# Tuning a minibinder against DNA polymerase III subunit chi

The target is DNA polymerase III subunit chi from Oceanospirillales, or possibly one domain of it: MTQVDFYILPSTETTEQLLFACRLTEKAWKRGHQVFIQAQDQAQAEHIDQLLWQFRPDSFIPHLLITDENVASVPVAIGFDENCGQHHDVMINLCPHIPDHFSRFERVAEIVYQQQTLLAAKRDGWRFYQQRGYLLNRHDMRNR

The starting design is a 65-residue minibinder: NAYARREGESEEAWADRIIERAFNGESDIRNVTETLSNGETYIVATFDENGRQVPLADLFEPQQQ

In silico complex, binder last:
């Protein structure tokens, strides 16, 4: 059954969410997991595709957009719609809401930063998982 | 607090430490479940490490001064 991790960041900025997603991707990849990053739209998918090369000077994480014909050959795929391909270990959700295909993954990461609209959506997402009996973990980085 | 950024710890090292804890099965909350008559389990309450119930409103609220 899918387990869910909520990472609660102290930042108010989307940029910090994206950087955290890159670090999370790297850790999952180094543990041998296949990762799918769910972006909000194609523009964000293209942004994180580039950021994965740039967030660390020595980053070598093999990754491709879901639209690339070779995406099945790399451990990290980035999508922006209902197409999640064949990556089933870890989904990293950059959307405010839960993608319908979340249950195809062994593990889902929700990344929360301190912006009012996102907070409301993620609270609804937590209730969704809670009411369905998913294993929920919280990692509160707000320093409180 | 094990989740707080430590003195001298970079943002990168801090994130790495928290992610490692997550993949090792750690969490800063404990869930209480009930088993329904049909055998299904349900999360009915969430508690912090001090044994206090965490209301949904406090899970992600903006940090107070």
């Amino acid at each position: 059954m899918t387990q869910v991790d909520f990472y609660i960041l102290p930042s108010t900025e989307t940029t910090e969410q994206l950087l955290f997603a890159c670090r999370l991707t790297e850790k999952a990849w180094k543990r041998g997991h296949q990762v799918f990053i769910q972006a909000q739209d194609q523009a964000q998918a293209e942004h994180i595709d580039q950021l994965l090369w740039q967030f660390r000077p020595d980053s070598f994480i093999p990754h491709l957009l879901i639209t690339d014909e070779n995406v099945a050959s790399v451990p990290v795929a980035i999508g922006f719609d209902e197409n999640c391909g064949q990556h089933h270990d870890v989904m990293i959700n950059l959307c405010p809401h839960i993608p319908d295909h979340f249950s195809r993954f062994e593990r889902v990461a929700e990344i929360v930063y301190q912006q009012q609209t996102l907070l409301a959506a993620k609270r609804d997402g937590w209730r969704f998982y809670q009411q369905r009996g998913y294993l929920l973990n919280r990692h509160d980085m707000r320093n409180r | 607090n094990a989740y707080a950024r430590r003195e001298g710890e970079s943002e990168e090292a801090w994130a790495d430490r928290i992610i490692e804890r997550a993949f090792n099965g750690e969490s800063d909350i404990r869930n209480v479940t009930e088993t329904l008559s049909n055998g299904e389990t349900y999360i009915v309450a969430t508690f912090d490490e001090n044994g206090r119930q965490v209301p949904l409103a406090d899970l992600f609220e903006p940090q107070q001064q």

The site on the target includes a helical face carrying F20, R23, L24, K27 and R31, and a second helical stretch from L119 to R132. Beside them lie strand residues such as Y7, R107 and L136 through D140, followed by a loop ending at R144.

All structures and binding changes described here are computed predictions, not experimental observations. Every mutation is in the binder, and each mutant is built on the running best and compared with it.

## Mutant 1: E61K

What is the predicted binding consequence of E61K?

Result: None. This binder loop residue hydrogen-bonds to target R142 through its backbone, which lysine does as well as glutamate. That may be why reversing the charge matters so little. The starting design remains the running best.

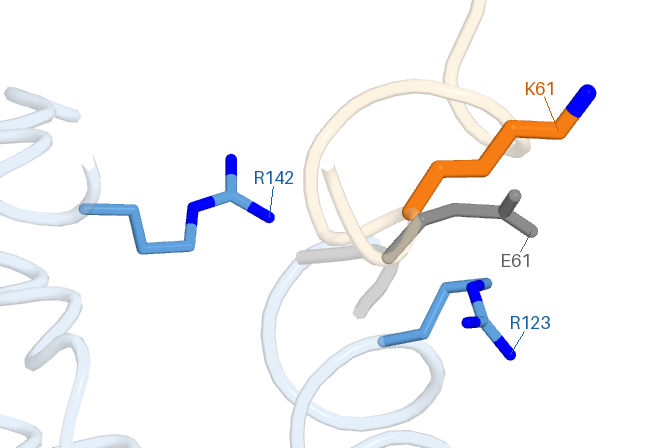
E61K near target R123 and R142, with the old side chain in gray, the new one in orange and target residues in blue. The close-ups each come from a single predicted structure, whose polar contacts are dashed; only those that persist from model to model count as bonds in the text.

## Mutant 2: I29V

Is I29V predicted to be a stronger binder than the running best, or a weaker one?

Result: A stronger binder. In this binder loop, isoleucine rests against target W126 and R138, while the smaller valine keeps only R138. Meanwhile, binder I43 gains a backbone hydrogen bond with target Q130. Removing one carbon may let the nearby strand settle against the target. I29V is carried forward.

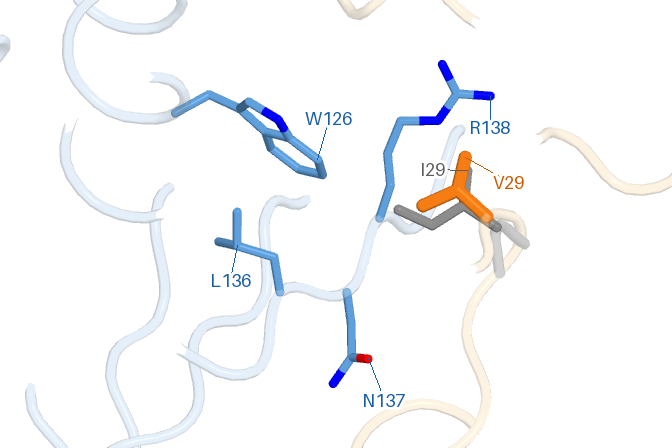
I29V beside target W126, L136, N137 and R138.

## Mutant 3: F23Y and V54R

What are F23Y and V54R expected to do to the interaction with the target?

Result: They loosen it greatly. F23, on the binder's first helix, nestles among target L24, K27, A28, R31 and R107. Tyrosine reaches target H33 but leaves L24 and K27, and binder N24 loses its hydrogen bond to target R31. In a binder loop, R54 brings positive charge close to target R138. An awkward hydroxyl, charge repulsion or both could be responsible. Neither mutation is kept.

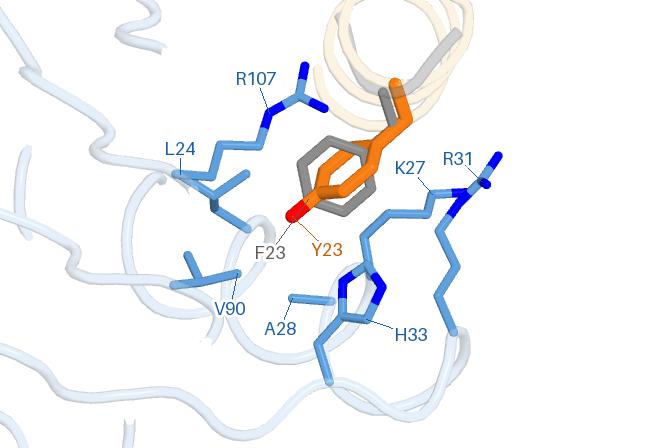
F23Y among target L24, K27, A28, R31, H33 and R107.

## Mutant 4: D28T and N31T

Is predicted binding gained or reduced with D28T and N31T?

Result: Reduced. Binder loop residue D28 forms a salt bridge with target R138 and a hydrogen bond to the backbone of target D140. Threonine hydrogen-bonds to R138 but provides neither of those links. On the binder's first strand, T31 lacks the hydrogen bond that asparagine makes to the backbone of target L136. Either position could explain the decline, and the pair is dropped.

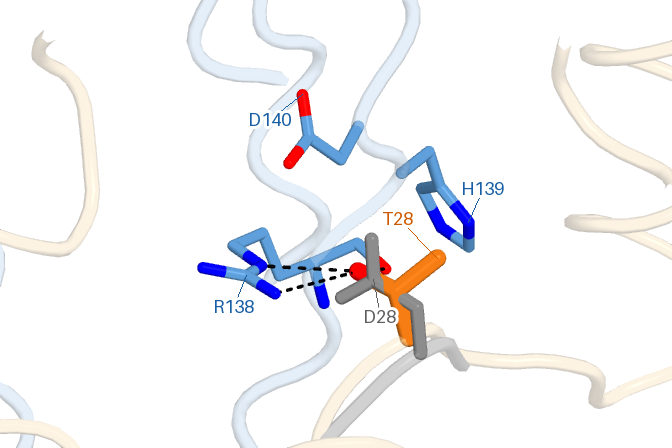
D28T beside target R138, H139 and D140.

## Mutant 5: A22G and L59I

What verdict describes the predicted effect of A22G and L59I on binding?

Result: Improvement. Glycine in the binder's first helix gives up alanine's packing against target Y7 and H139, while neighboring binder F23 gains a backbone hydrogen bond to target R107. In the binder's final loop, I59 keeps target W126 and adds packing against R138, though it loses a backbone bond to R142. A closer helix or a better-fitting branched side chain could account for the gain. Both mutations join the running best.

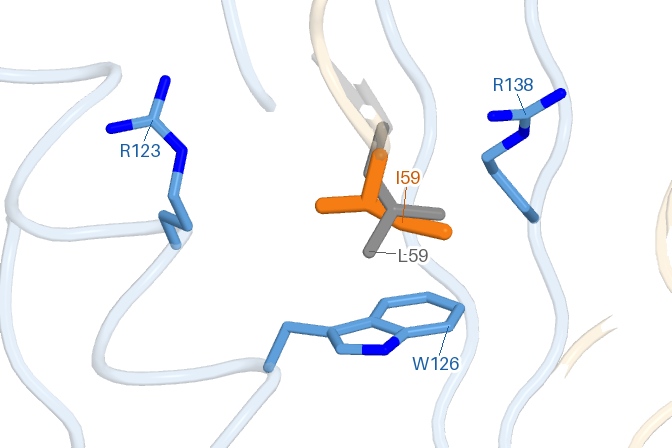
L59I near target R123, W126 and R138.

## Mutant 6: V54I

Which better describes V54I in the prediction: a stronger binder or a weaker one?

Result: Neither; it is predicted to bind about equally. Valine and isoleucine both only graze target R138 from this binder loop, so the extra carbon apparently has little to grip. V54 stays.

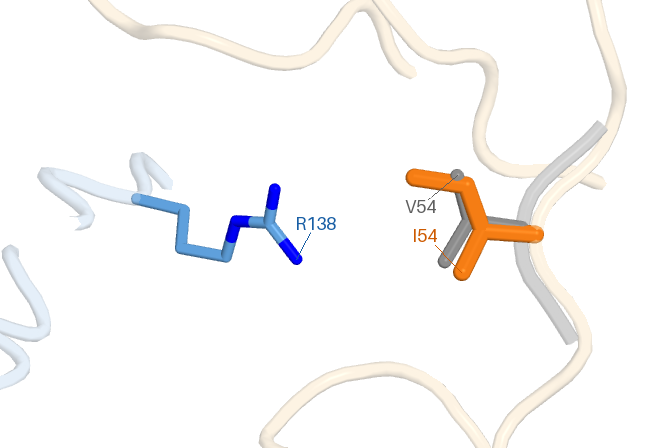
V54I next to target R138.

## Mutant 7: I18L, E20D and D28S

What do I18L, E20D and D28S do to the modelled interaction?

Result: They loosen it. On the binder's first helix, L18 keeps target M141 but loses Y7, while D20 preserves the salt bridges to target K27 and R31. Binder S28 hydrogen-bonds to target R138 but, being neutral, cannot form a salt bridge. The lost charge pair and thinner packing are both plausible causes. The running best is unchanged.

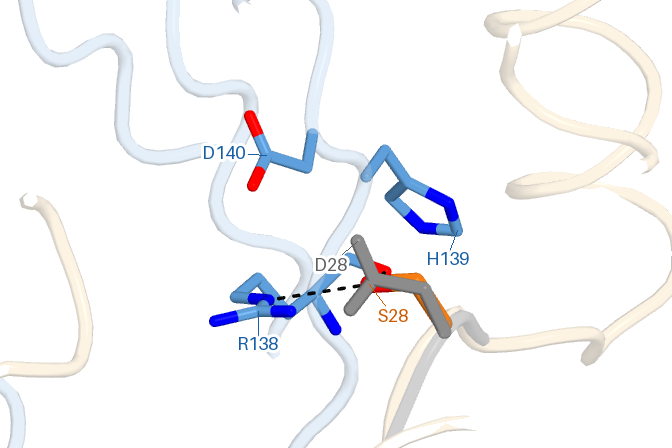
D28S beside target R138, H139 and D140.

## Mutant 8: Y3E and W14Y

With Y3E and W14Y, is binding expected to be gained or reduced?

Result: Neither; it is essentially unchanged. In the binder's opening loop, glutamate touches and hydrogen-bonds to target H139, as tyrosine does. On the first helix, Y14 keeps target M141 but loses tryptophan's contact with P10, which suggests that this contact is dispensable. The mutations are not adopted.

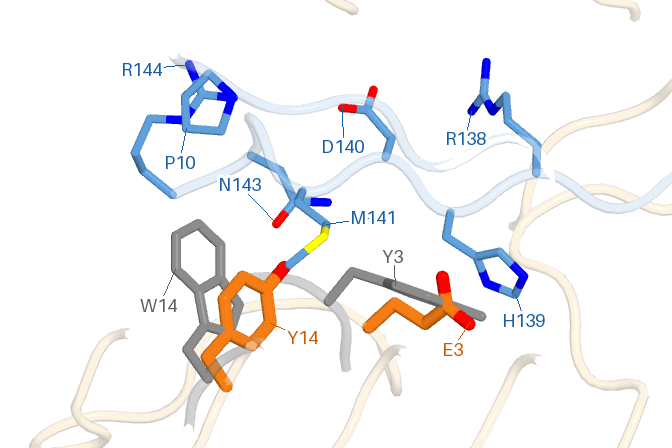
Y3E and W14Y near target P10, H139, D140 and M141.

## Mutant 9: E12D, F23V and V29I

How would one word sum up the predicted binding consequence of E12D, F23V and V29I?

Result: Decline, and a steep one. Binder V23 still touches target K27 and R31 but loses the ring's contacts with A28, H33 and R107. Binder I29 regains target W126, while the backbone bond between binder I43 and target Q130 disappears, mirroring mutant 2. On the first helix, D12 trades a salt bridge with target R56 for one with R23. An underfilled pocket at position 23 and the return to isoleucine probably both hurt. All three are discarded.

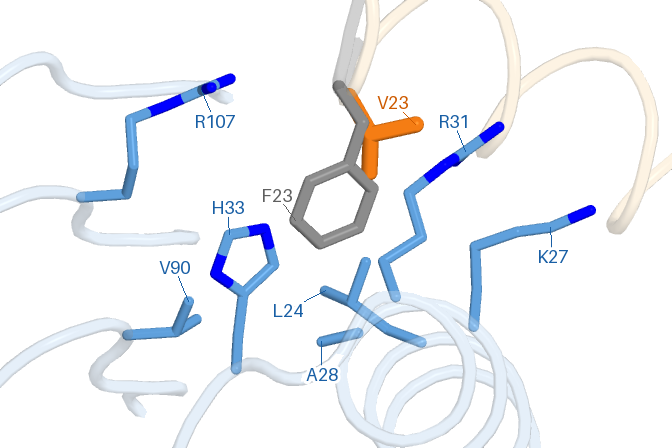
F23V among target L24, K27, A28, R31, H33 and R107.

## Mutant 10: R21A and F60W

Do R21A and F60W make a stronger predicted binder than the running best, or a weaker one?

Result: A much weaker one. Binder helix position 21 hardly meets target H139 with either side chain. In the final loop, W60 touches the same target residues as phenylalanine: F6, I8, K122, R123 and W126. However, its backbone bond to target R142 goes, as does a salt bridge that binder E61 by now makes with target R123. The larger ring may displace the loop, though a cost from R21A cannot be excluded. Neither is retained.

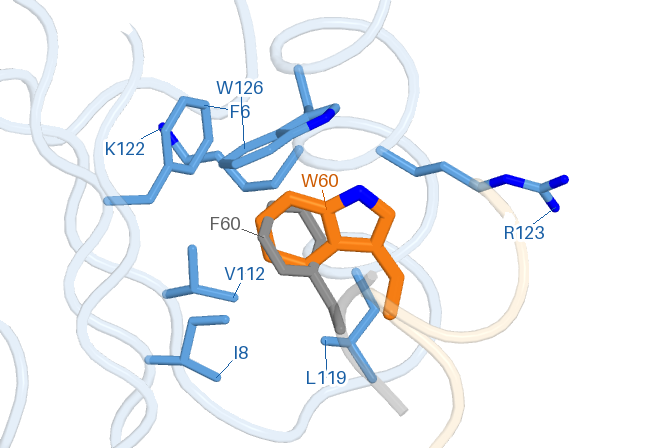
F60W among target F6, I8, K122, R123 and W126.

## Mutant 11: Y3H, W14H and E61K

What does the prediction say Y3H, W14H and E61K do to the interaction?

Result: They tighten it. Binder H3 preserves the packing and hydrogen bond with target H139, and H14 keeps target M141 while losing P10. Binder K61 gives up the salt bridge to target R123 but retains its backbone bond to R142. Elsewhere, binder E12 gains a salt bridge with target R23, and binder D16 goes from a salt bridge with target K27 to simple packing. These exchanges do not clearly explain the gain. All three mutations are carried forward.

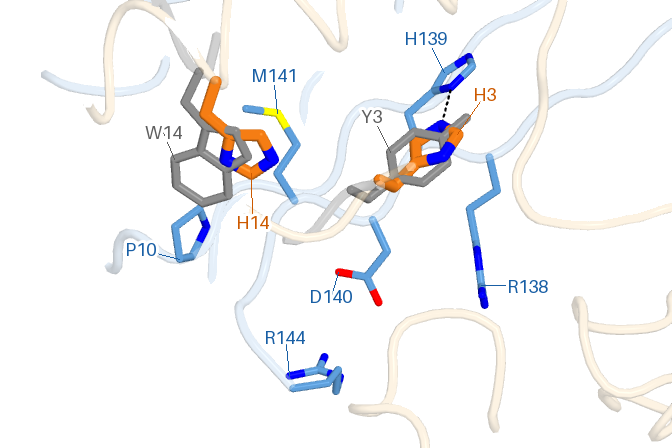
Y3H and W14H near target P10, H139, D140 and M141.

## Mutant 12: G22I and P62E

Is modelled binding gained or reduced with G22I and P62E?

Result: Sharply reduced. Isoleucine pushes a branched side chain against target D5 and R107, where glycine has none. Binder F23 loses its packing on target K27 and its backbone bond to R107, suggesting that the helix is wedged out of place. Binder E62 adds contact with target R142, but removing proline may also slacken the final loop. The pair is set aside.

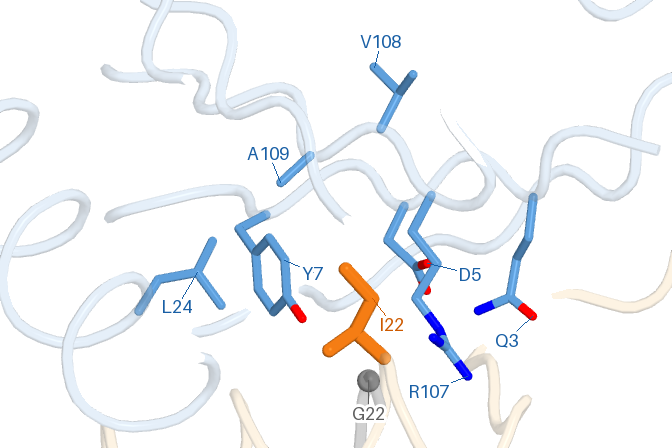
G22I facing target Q3, D5, Y7 and R107.

## Mutant 13: A15Q

What binding consequence is expected from A15Q?

Result: None. Alanine on the binder's first helix touches target F20. Glutamine also reaches target M141 and R23, hydrogen-bonding to the latter, and binder D16 gains a salt bridge to that arginine. The cost of fixing a flexible, polar side chain in place may cancel the added contacts. A15 stays.

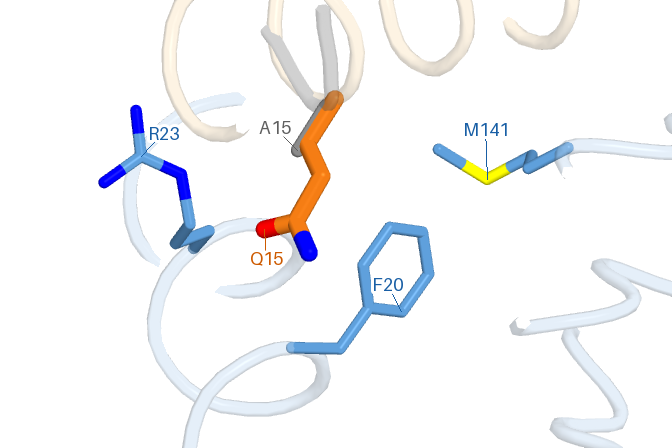
A15Q beside target F20, R23 and M141.

## Mutant 14: E12D, D28V and Q65N

Is the mutant with E12D, D28V and Q65N expected to bind more strongly or more weakly?

Result: Far more weakly. Binder V28 abandons target R138 and D140 for N137, and binder S27 loses its bond to the R138 backbone. Binder T41 and Y42 also let go of target G133 and Q131. Binder D12 forms salt bridges with target R23 and R56, while terminal position 65 has little contact either way. Valine's inability to replace aspartate's polar links is the likeliest cause, though it is not tested alone. None is kept.

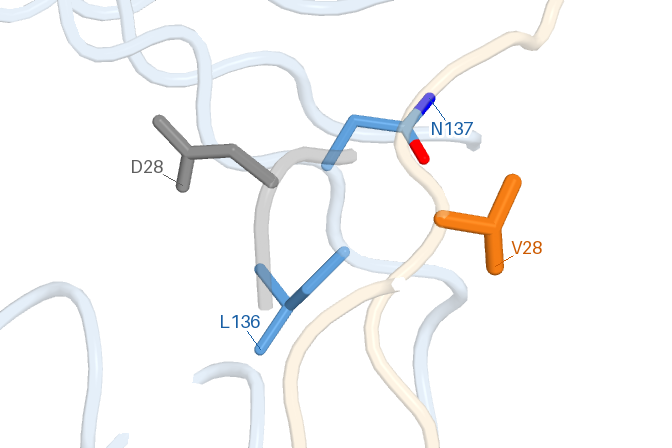
D28V near target L136 and N137, with the old binder laid onto the new pose.

## Mutant 15: F23E and I59W

What happens to the predicted interaction with F23E and I59W?

Result: It loosens drastically. Binder E23 forms a salt bridge with target R107 but forfeits the ring's packing against L24, A28, R31 and H33. Binder W59 still touches target W126 and R138, yet loses the backbone bond to R138. Charge seems a poor substitute for a ring at 23, and tryptophan may be too bulky at 59. The running best stands.

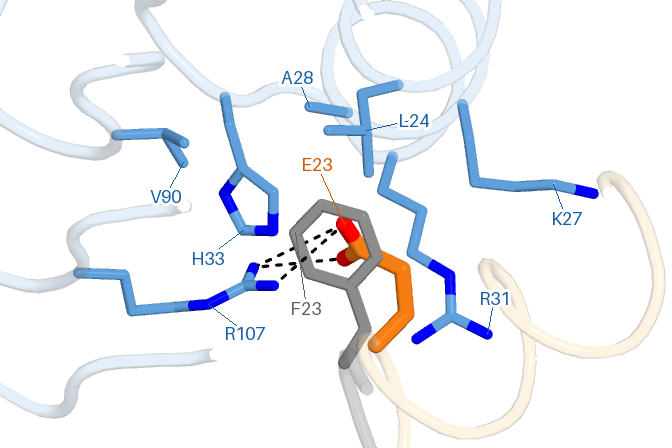
F23E among target L24, K27, A28, R31, H33 and R107.

## Mutant 16: I59L and K61E

Do I59L and K61E bring a gain or a reduction in predicted binding?

Result: A reduction. Both restore starting residues in the binder's final loop. L59 loses packing against target R138, and binder F60 loses target V112. Binder E61 regains its salt bridge with target R123, while binder E12 loses its own with target R23. Since E61K alone makes little difference in mutant 1, position 59 is the likelier cause, although the background differs. I59 and K61 stay.

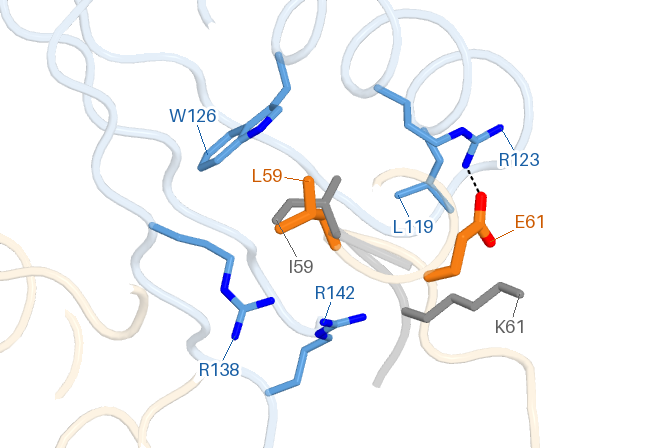
I59L and K61E near target R123, W126, R138 and R142.

## Mutant 17: G22A, S27A and I43V

Which verdict fits the predicted binding change for G22A, S27A and I43V?

Result: Decline. Binder A22 again packs against target Y7 and H139, while binder F23 loses its backbone bond to target R107, reversing the shift in mutant 5. Binder A27 lacks the hydroxyl that bonds to the backbone of target R138. On the binder's second strand, V43 loses target L136 and the backbone bond with Q130. Any of these could contribute, and the mutant is dropped.

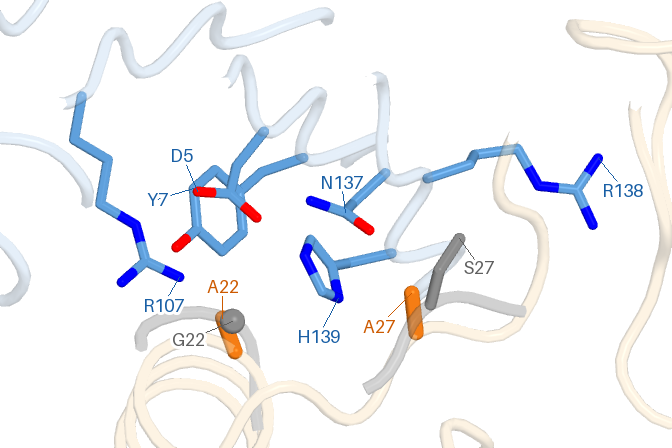
G22A and S27A near target Y7, R107, N137, R138 and H139.

## Mutant 18: R5M

Is R5M a stronger or a weaker predicted binder than the running best?

Result: Neither; the two are about equivalent. Arginine in the binder's opening loop only brushes target N143. Methionine makes a backbone hydrogen bond there and rests against target R144, but contacts between chain ends may be too mobile to add much. R5 stays.

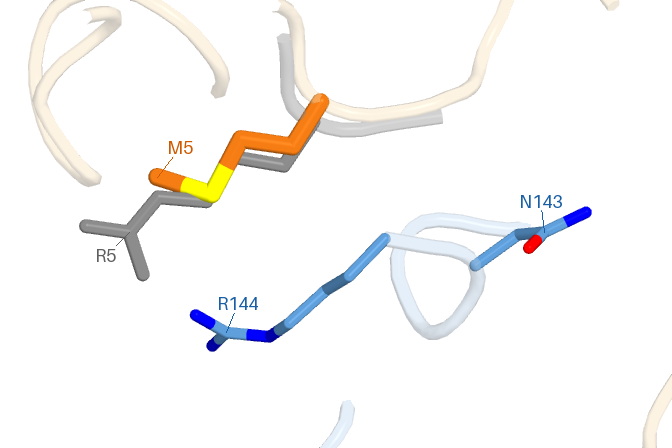
R5M beside target N143 and R144.

## The overall best

The best design is mutant 11, which carries Y3H, W14H, A22G, I29V, L59I and E61K. It is predicted to bind far better than the starting design, and its modelled interface is a confident one.

Its sequence is: NAHARREGESEEAHADRIIERGFNGESDVRNVTETLSNGETYIVATFDENGRQVPLADIFKPQQQ

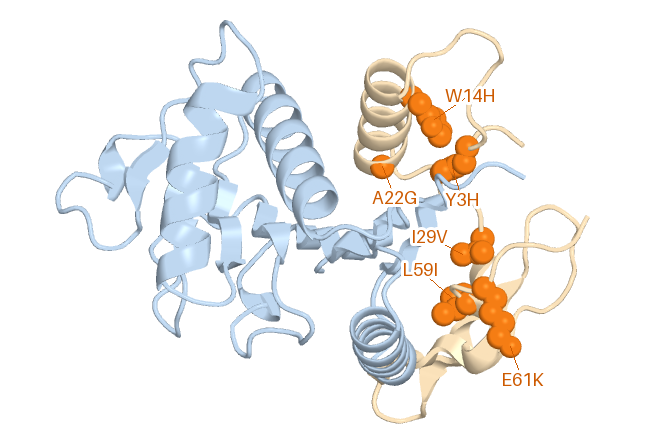
The final complex, with the target in pale blue, the binder in pale orange and side chains that differ from the start as orange spheres.

## What this target wants from a binder

The predictions favor two phenylalanine anchors. Binder F23 lies among target L24, K27, A28, R31, H33 and R107, and binder F60 among target F6, I8, V112, K122, R123 and W126. Every mutant replacing either fares far worse, though each carries other mutations too. Around F23, the favored helix offers nonpolar I18 and I19, acidic E20 facing target R31, and glycine at 22, where room appears scarce.

Along the target strand from L136 to D140, the predictions favor polar side chains that can bond to its backbone: binder S27, D28 and N31, with D28 also pairing with target R138. Modest branched side chains suit the nearby packing: valine at 29, the only gain isolated by a single mutation, and isoleucine at 43 and 59.

Binder positions 3, 5, 14, 15 and 61 look more tolerant, and the best design has histidine at 3 and 14 and lysine at 61. The predictions argue against replacing the anchors, removing the charge at 28, adding bulk at 22 or 59, and placing arginine at 54 beside target R138. Extra contacts at the rim do not by themselves improve predicted binding.